# Mutations in a minibinder against a polymerase nucleotidyl transferase domain-containing protein

The target was a polymerase nucleotidyl transferase domain-containing protein from the Terrabacteria group.

Target sequence, possibly a single domain of the protein: MEKRIRDELNILKDIIVDTVPVEQIFLFGSYINGTPHADSDLDIYVVIPENTDIREIDAMKLIHRAIRDKKTMPVDVIVSKRNKFNQRKSTPTIERQIAQEGLLLYG

Starting binder sequence: QIIYFQPIIEARRDEEGDRILEINVGRAAGPDAPPVPDDPDLGPVVLDLPYLRRSKIDKIGRAFREGAEQDGAVFPSVAEFRAQAEAAIRRLR

This is the structural model for those sequences.
């Protein structure tokens, strides 16, 4: 993976961890499978503690606002609480793909 | 016997009035039969509609399709998945 992408991911990871309670952060999608092109999105999945007081959508909004002025490329963020992430792996879901093939950025 | 998975896609307003897209998956008796989620207590993937880019829907659909293929099951094409998501979004309006 290119140094530029690694540096971008590390910056985003630090911002996300400072923005919401975080258990894990994964990278998934085209940058993992070796197929990115110039306008590819960074696909980020954030697992937050089950007892987090805010909704998953609120955490997603906070993260988008926090990274808006720092990101240099498009970033997609999905947020799930711990139990949803762990339980959705039993069916063909994005969570199963991430558990099998995702790059752990934090946790 | 062919195993079918189908997406379960709803667009709605949440408690605070935010427009969201909820995406889950369920087993179906056939390619056109209504899906039933395996665990109704599991929440869907939740997306914030104002920030949703077209490519994200396609990526989610590809992940579901590839996962279904791992299980030897059938899932709609990415184009069909996107059409279902767009239809759900239109119903909110």
């Amino acid at each position: 993976m290119e140094k530029r992408i690694r540096d971008e991911l590390n910056i985003l990871k630090d911002i996300i961890v400072d923005t919401v309670p975080v258990e894990q952060i994964f990278l998934f999608g085209s940058y993992i499978n070796g197929t990115p092109h110039a306008d590819s999105d960074l696909d980020i999945y954030v697992v937050i503690p089950e007892n987090t007081d805010i909704r998953e959508i609120d955490a997603m909004k906070l993260i988008h606002r926090a990274i808006r002025d720092k990101k240099t490329m498009p970033v997609d963020v999905i947020v799930s609480k711990r139990n949803k992430f762990n339980q959705r792996k039993s069916t063909p879901t994005i969570e199963r793909q991430i558990a099998q093939e995702g790059l752990l950025l934090y946790g | 016997q062919i195993i079918y998975f189908q997406p379960i896609i709803e667009a709605r307003r949440d408690e605070e009035g935010d427009r969201i897209l909820e995406i889950n998956v369920g087993r179906a008796a056939g390619p056109d039969a209504p899906p039933v989620p395996d665990d109704p207590d599991l929440g869907p993937v939740v997306l914030d509609l104002p920030y949703l880019r077209r490519s994200k829907i396609d990526k989610i659909g590809r992940a579901f399709r590839e996962g279904a293929e791992q299980d030897g099951a059938v899932f709609p094409s990415v184009a069909e998945f996107r059409a279902q998501a767009e239809a759900a979004i239109r119903r909110l309006r």

Every structure and every change in binding described here was computed, not measured.

## Step 1: D to A at position 71

With D to A at position 71, predicted affinity for the target decreased. In the binder's first helix, D71 had formed a salt bridge with target R96, which the short, uncharged alanine hardly reached. Binder Q70 also lost its hydrogen bond to target Q100, so the acid may have steadied this stretch of helix. The starting sequence remained the working design.

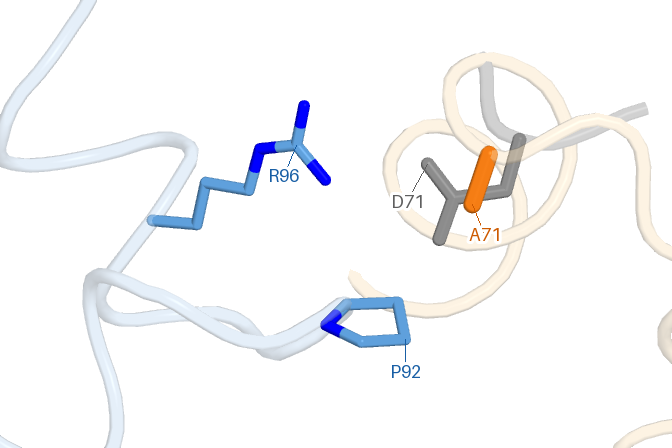
D to A at position 71, with the old side chain in gray, the new one in orange, and target P92 and R96 in blue. Each close-up shows one of several predicted models, with close polar atoms joined by dashes; the text counts only contacts that most of the models share.

## Step 2: Q to F at position 70

The predicted affinity conferred by Q to F at position 70 trailed far behind that of the working design. Q70, on the same helix, had hydrogen-bonded to target Q100, which a phenylalanine side chain cannot do. The variant could not be placed reliably on the target, leaving the full cause uncertain, and it was dropped.

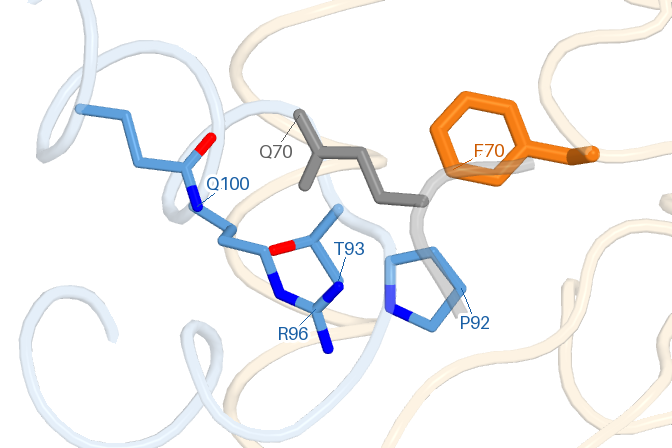
Q to F at position 70, overlaid on the working design's pose, with target P92, T93, R96 and Q100.

## Step 3: F to L at position 5 and G to P at position 43

With F to L at position 5 and G to P at position 43, expected affinity rose above that of the working design, and both mutations were kept. In the first strand, L5 only grazed target P92, where F5 had packed. In a binder loop, P43 preserved glycine's backbone hydrogen bond to target R88 and added packing against target K84. Proline may also have stiffened the loop, but neither mutation was tested alone.

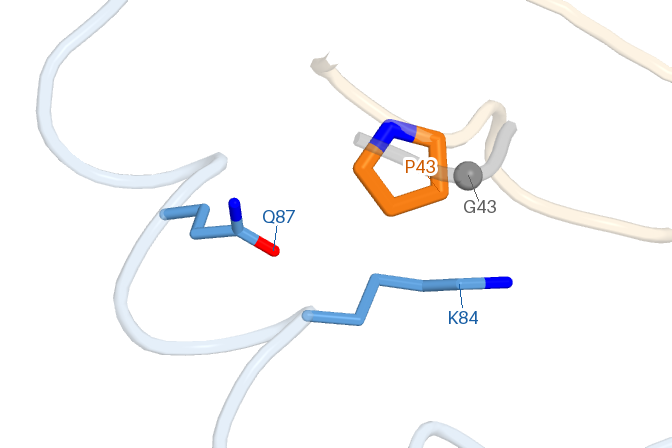
G to P at position 43, with target K84 and Q87.

## Step 4: E to D at position 16 and Q to E at position 70

The modeled complex suggested that E to D at position 16 with Q to E at position 70 loosened binding, so neither was kept. The shorter loop acid D16 still paired with target R55 and still lay near the like charge of target D58. E70 traded the hydrogen bond to target Q100 for a salt bridge with target R96. Either mutation could have been responsible, but a new salt bridge did not guarantee a gain.

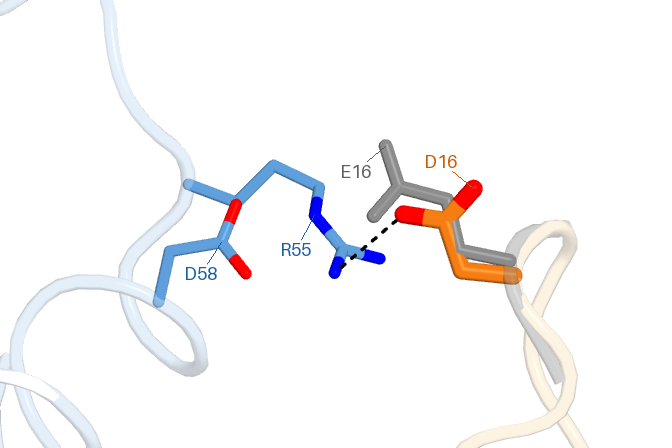
E to D at position 16, with target R55 and D58.

## Step 5: G to E at position 67 and D to Q at position 71

Together, G to E at position 67 and D to Q at position 71 were predicted to weaken binding greatly, and both were discarded. In the helix, G67 had made a backbone hydrogen bond to target R96. E67 took over the salt bridge to that arginine from position 71, while Q71 rested against target P92 and binder Q70 lost its hydrogen bond. Moving the acid by one helical turn apparently could not replace the original arrangement.

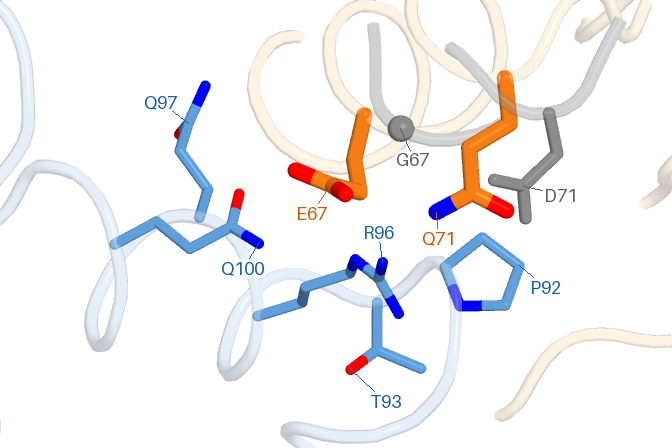
G to E at position 67 and D to Q at position 71, with target P92, R96 and Q100.

## Step 6: P to I at position 44 and D to W at position 71

With P to I at position 44 and D to W at position 71, computed affinity decreased sharply, and the pair was dropped. The backbone of loop residue P44 had hydrogen-bonded to target K84. Losing proline's rigidity or the acid facing target R96 may have mattered, but the modeled complex was too uncertain to show new contacts.

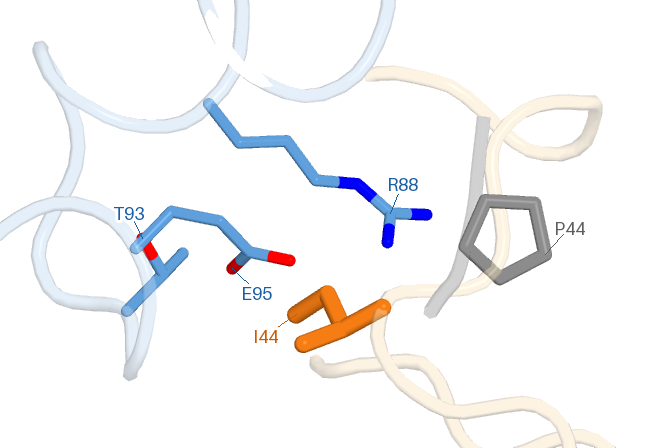
P to I at position 44, with target R88, T93 and E95.

## Step 7: V to L at position 45

The predicted affinity conferred by V to L at position 45 exceeded that of the working design, and the mutation was carried forward. In the third strand, valine had packed against target R88. The longer leucine brushed target I78, R88, I94 and E95. Reaching toward the isoleucines may have buried more nonpolar surface, although such light contacts explain the gain only weakly.

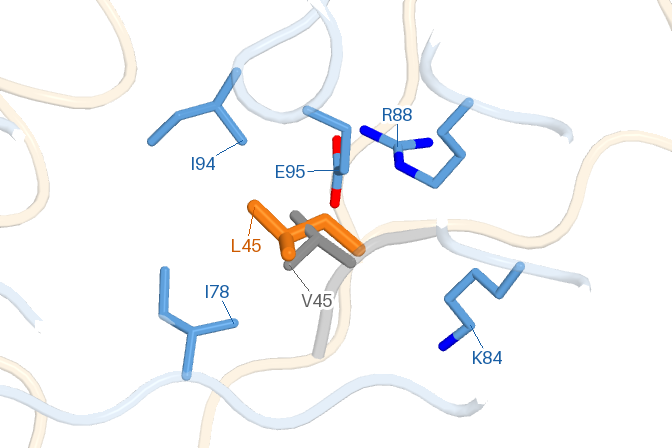
V to L at position 45, with target I78, R88, I94 and E95.

## Step 8: K to L at position 56

With K to L at position 56, expected affinity rose far above that of the working design, and leucine was adopted. From the first helix, lysine had lain against target D76. Leucine kept that contact and also packed against target F28 and I78, while binder D48 gained a salt bridge with target K61. A nonpolar side chain probably suited the aromatic ring and the isoleucine better than a charged one, which is costly to remove from water.

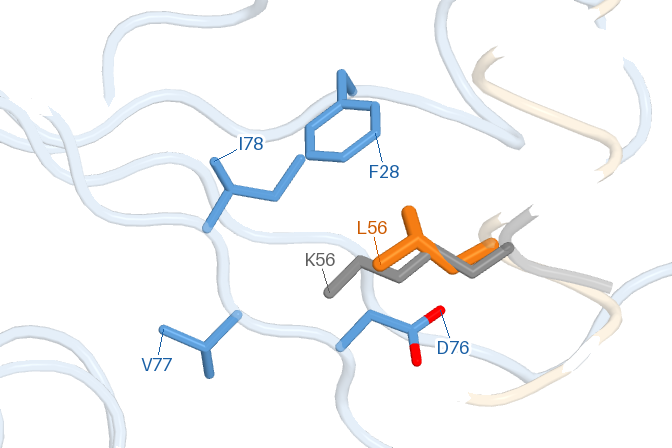
K to L at position 56, with target F28, D76, V77 and I78.

## Step 9: V to Y at position 46 and D to Y at position 48

Modeling suggested that V to Y at position 46 with D to Y at position 48 left binding about the same. In the third strand, V46 had packed against target I57, whereas Y46 only skimmed it and nearby residues. Y48 stayed against target I57 and replaced the salt bridge to target K61 with packing. Gains and losses may have offset each other, and neither mutation was kept.

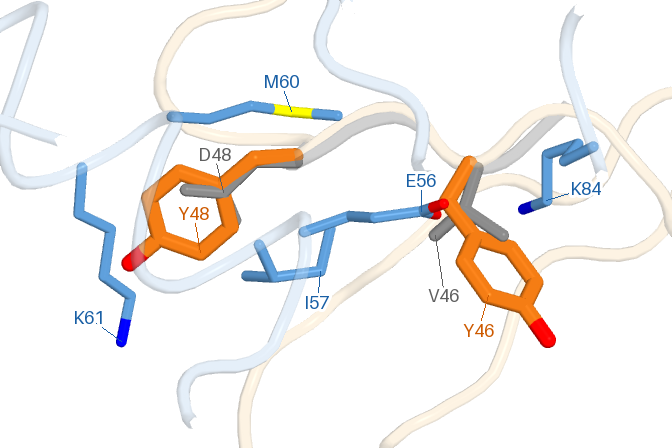
V to Y at position 46 and D to Y at position 48, with target E56, I57, M60, K61 and K84.

## Step 10: Y to H at position 51

Y to H at position 51 was predicted to leave binding essentially unchanged, so tyrosine stayed. This loop residue had lain against target K61 and H64, and the smaller ring kept only the latter contact. Binder D48 also lost its salt bridge to target K61, suggesting that neither lost contact contributed much.

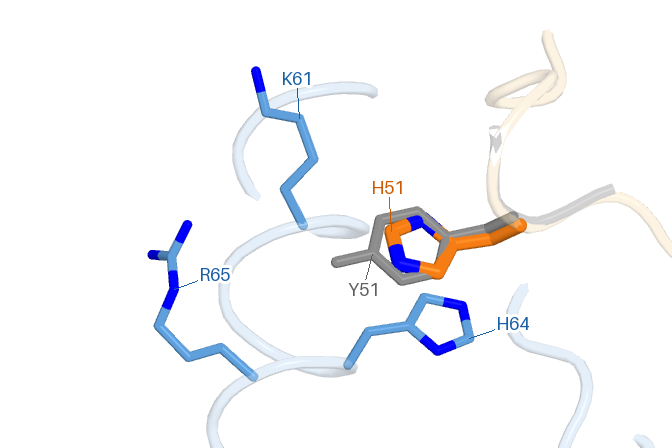
Y to H at position 51, with target K61, H64 and R65.

## Step 11: F to Q at position 64

With F to Q at position 64, predicted affinity was roughly maintained. In the first helix, F64 had covered target P92 and T93. Glutamine kept only the threonine contact, while binder L42 gained packing against target T91. The ring seemed dispensable, but the working design was left as it was.

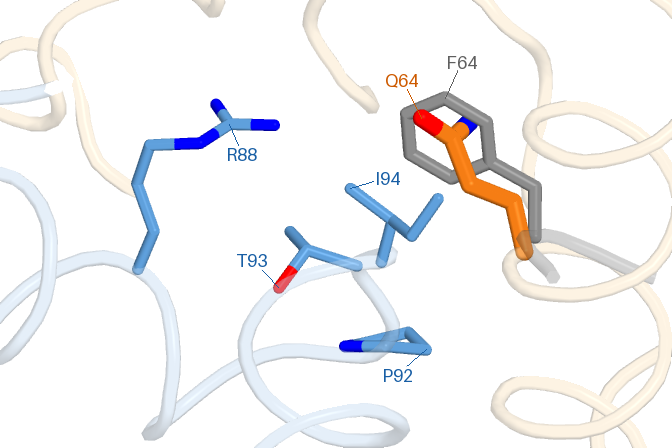
F to Q at position 64, with target R88, P92, T93 and I94.

## Step 12: F to H at position 64

The computed affinity conferred by F to H at position 64 about equaled that of the working design. Histidine gave up target P92, packed against target T93 and I94, and hydrogen-bonded to the latter's backbone. That bond may only have repaid the cost of taking polar groups out of water, and the mutation was not kept.

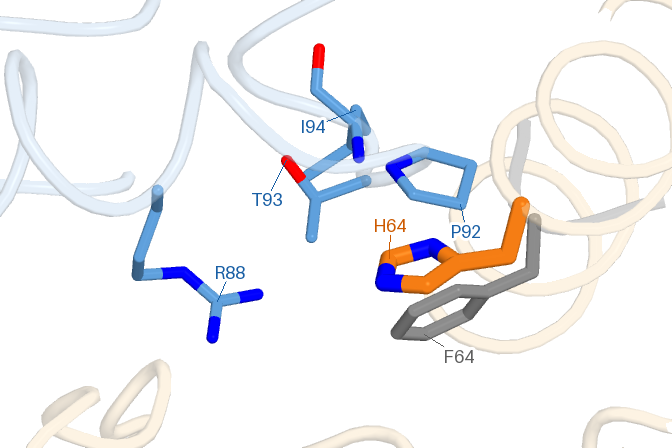
F to H at position 64, with target R88, P92, T93 and I94.

## Step 13: Y to G at position 51

With Y to G at position 51, expected affinity stayed about level with that of the working design. Glycine made no lasting contact where tyrosine had met target K61 and H64, and binder D48 again lost its salt bridge. Tyrosine was retained, although its side chain apparently added little.

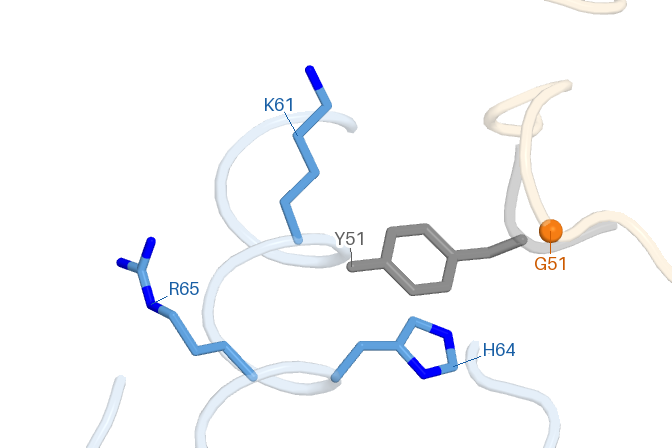
Y to G at position 51, with target K61, H64 and R65.

## Step 14: F to A at position 64

The modeled complex suggested that F to A at position 64 made little difference to binding, and it was not adopted. Alanine lost the packing against target T93 and scarcely reached target P92, while binder L42 again met target T91. Neither size nor polarity seemed to matter much here.

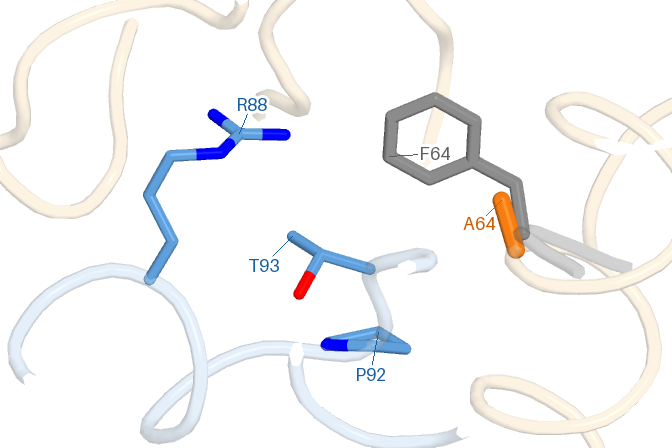
F to A at position 64, with target R88, P92 and T93.

## Step 15: Y to R at position 51 and L to F at position 56

Y to R at position 51 with L to F at position 56 was predicted to weaken binding, and both were rejected. R51 kept only the contact with target H64. F56 retained leucine's partners and also pressed against target D43, while several contacts elsewhere shifted. Given the earlier tolerance at position 51, crowding by the ring was plausible, but an arginine near target K61 and R65 could also have been unfavorable.

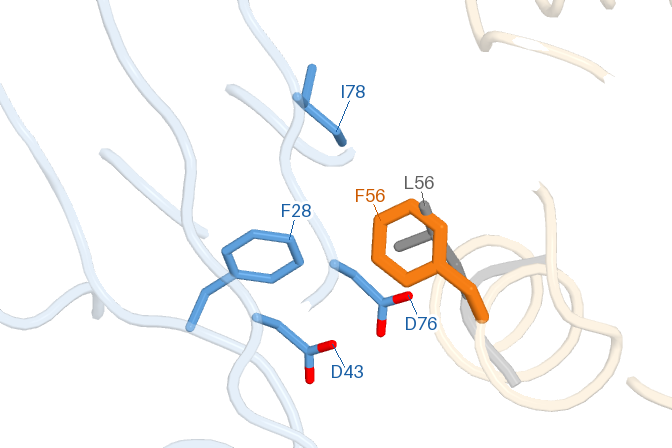
L to F at position 56, with target F28, D43, D76 and I78.

## Step 16: L to D at position 42 and Y to V at position 51

With L to D at position 42 and Y to V at position 51, predicted affinity was about maintained. Loop residue D42 lost leucine's packing against target Q87 and R88, and V51 only grazed target H64. Both binder positions therefore looked peripheral, and neither mutation was carried forward.

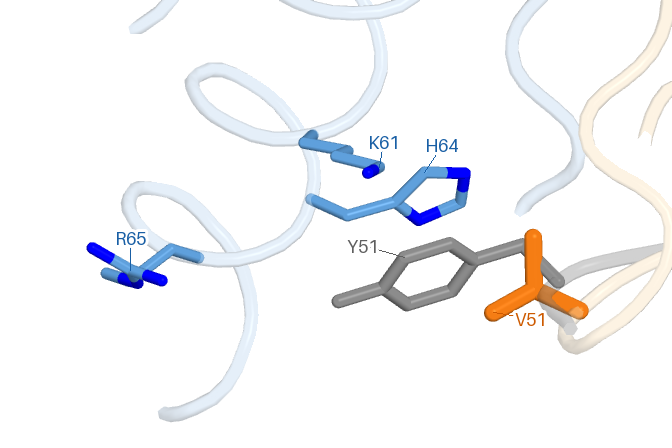
Y to V at position 51, with target K61, H64 and R65.

## Step 17: L to E at position 42 and L to N at position 56

The predicted affinity conferred by L to E at position 42 with L to N at position 56 fell far short of the working design's, so both were dropped. E42 formed a salt bridge with target R88 and a hydrogen bond to target T91. N56 hydrogen-bonded to target D76 but lost the packing against target F28 and I78. Since position 42 had already tolerated an acid, this lost nonpolar packing was the likelier cause, though it was not isolated.

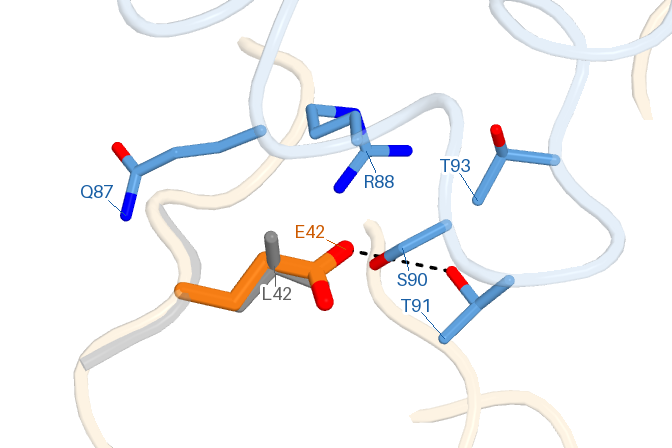
L to E at position 42, with target Q87, R88 and T91.

## Step 18: K to E at position 59 and I to A at position 60

With K to E at position 59 and I to A at position 60, expected affinity sank below that of the working design, and neither was kept. In the first helix, K59 had formed salt bridges with target D39, D41, D43 and D76. E59 lost them and placed a negative charge beside target D43. A60, like isoleucine before it, hardly met target I94. Charge reversal offered the simpler explanation, although the smaller alanine may have contributed.

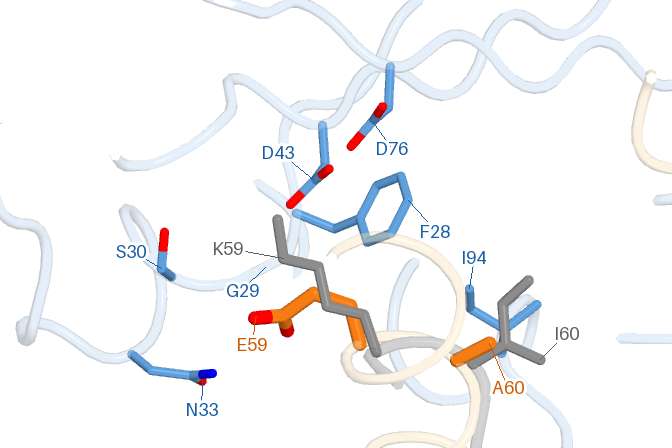
K to E at position 59 and I to A at position 60, with target G29, D43, D76 and I94.

## The final design and what the predictions favored

The best design carried F to L at position 5, G to P at position 43, V to L at position 45 and K to L at position 56. It was predicted to bind far better than the start, with a confidently modeled interface.

Final binder sequence: QIIYLQPIIEARRDEEGDRILEINVGRAAGPDAPPVPDDPDLPPLVLDLPYLRRSLIDKIGRAFREGAEQDGAVFPSVAEFRAQAEAAIRRLR

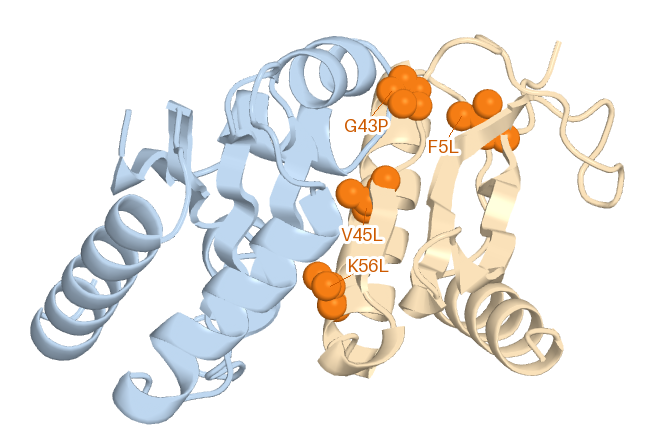
The final complex, with the target in pale blue, the binder in pale orange, and side chains that differ from the start as orange spheres.

The predictions favored a first helix that matched each patch of the target in turn. Position 56 did best with a medium-sized nonpolar side chain, leucine, against target F28 and I78. Also favored were a positive charge at position 59 facing the target's aspartates and an acid at position 71 facing target R96, along with binder G67 and Q70. The evidence for positions 59 and 67 came only from paired mutations.

Outside the helix, the predictions favored leucine at position 45, and P43 together with L5. Binder D14 and D18 paired with target R55, and binder R53 with target D41 and D76, but these positions were never varied. Positions 42, 46, 48, 51 and 64 accepted substitutions with little predicted effect.

The predictions argued against removing the acid at position 71 or placing phenylalanine at position 70. Less directly, they disfavored an acid at position 59 and a small polar or bulky aromatic residue at position 56. Added hydrogen bonds and salt bridges did not rescue variants that gave up the favored contacts.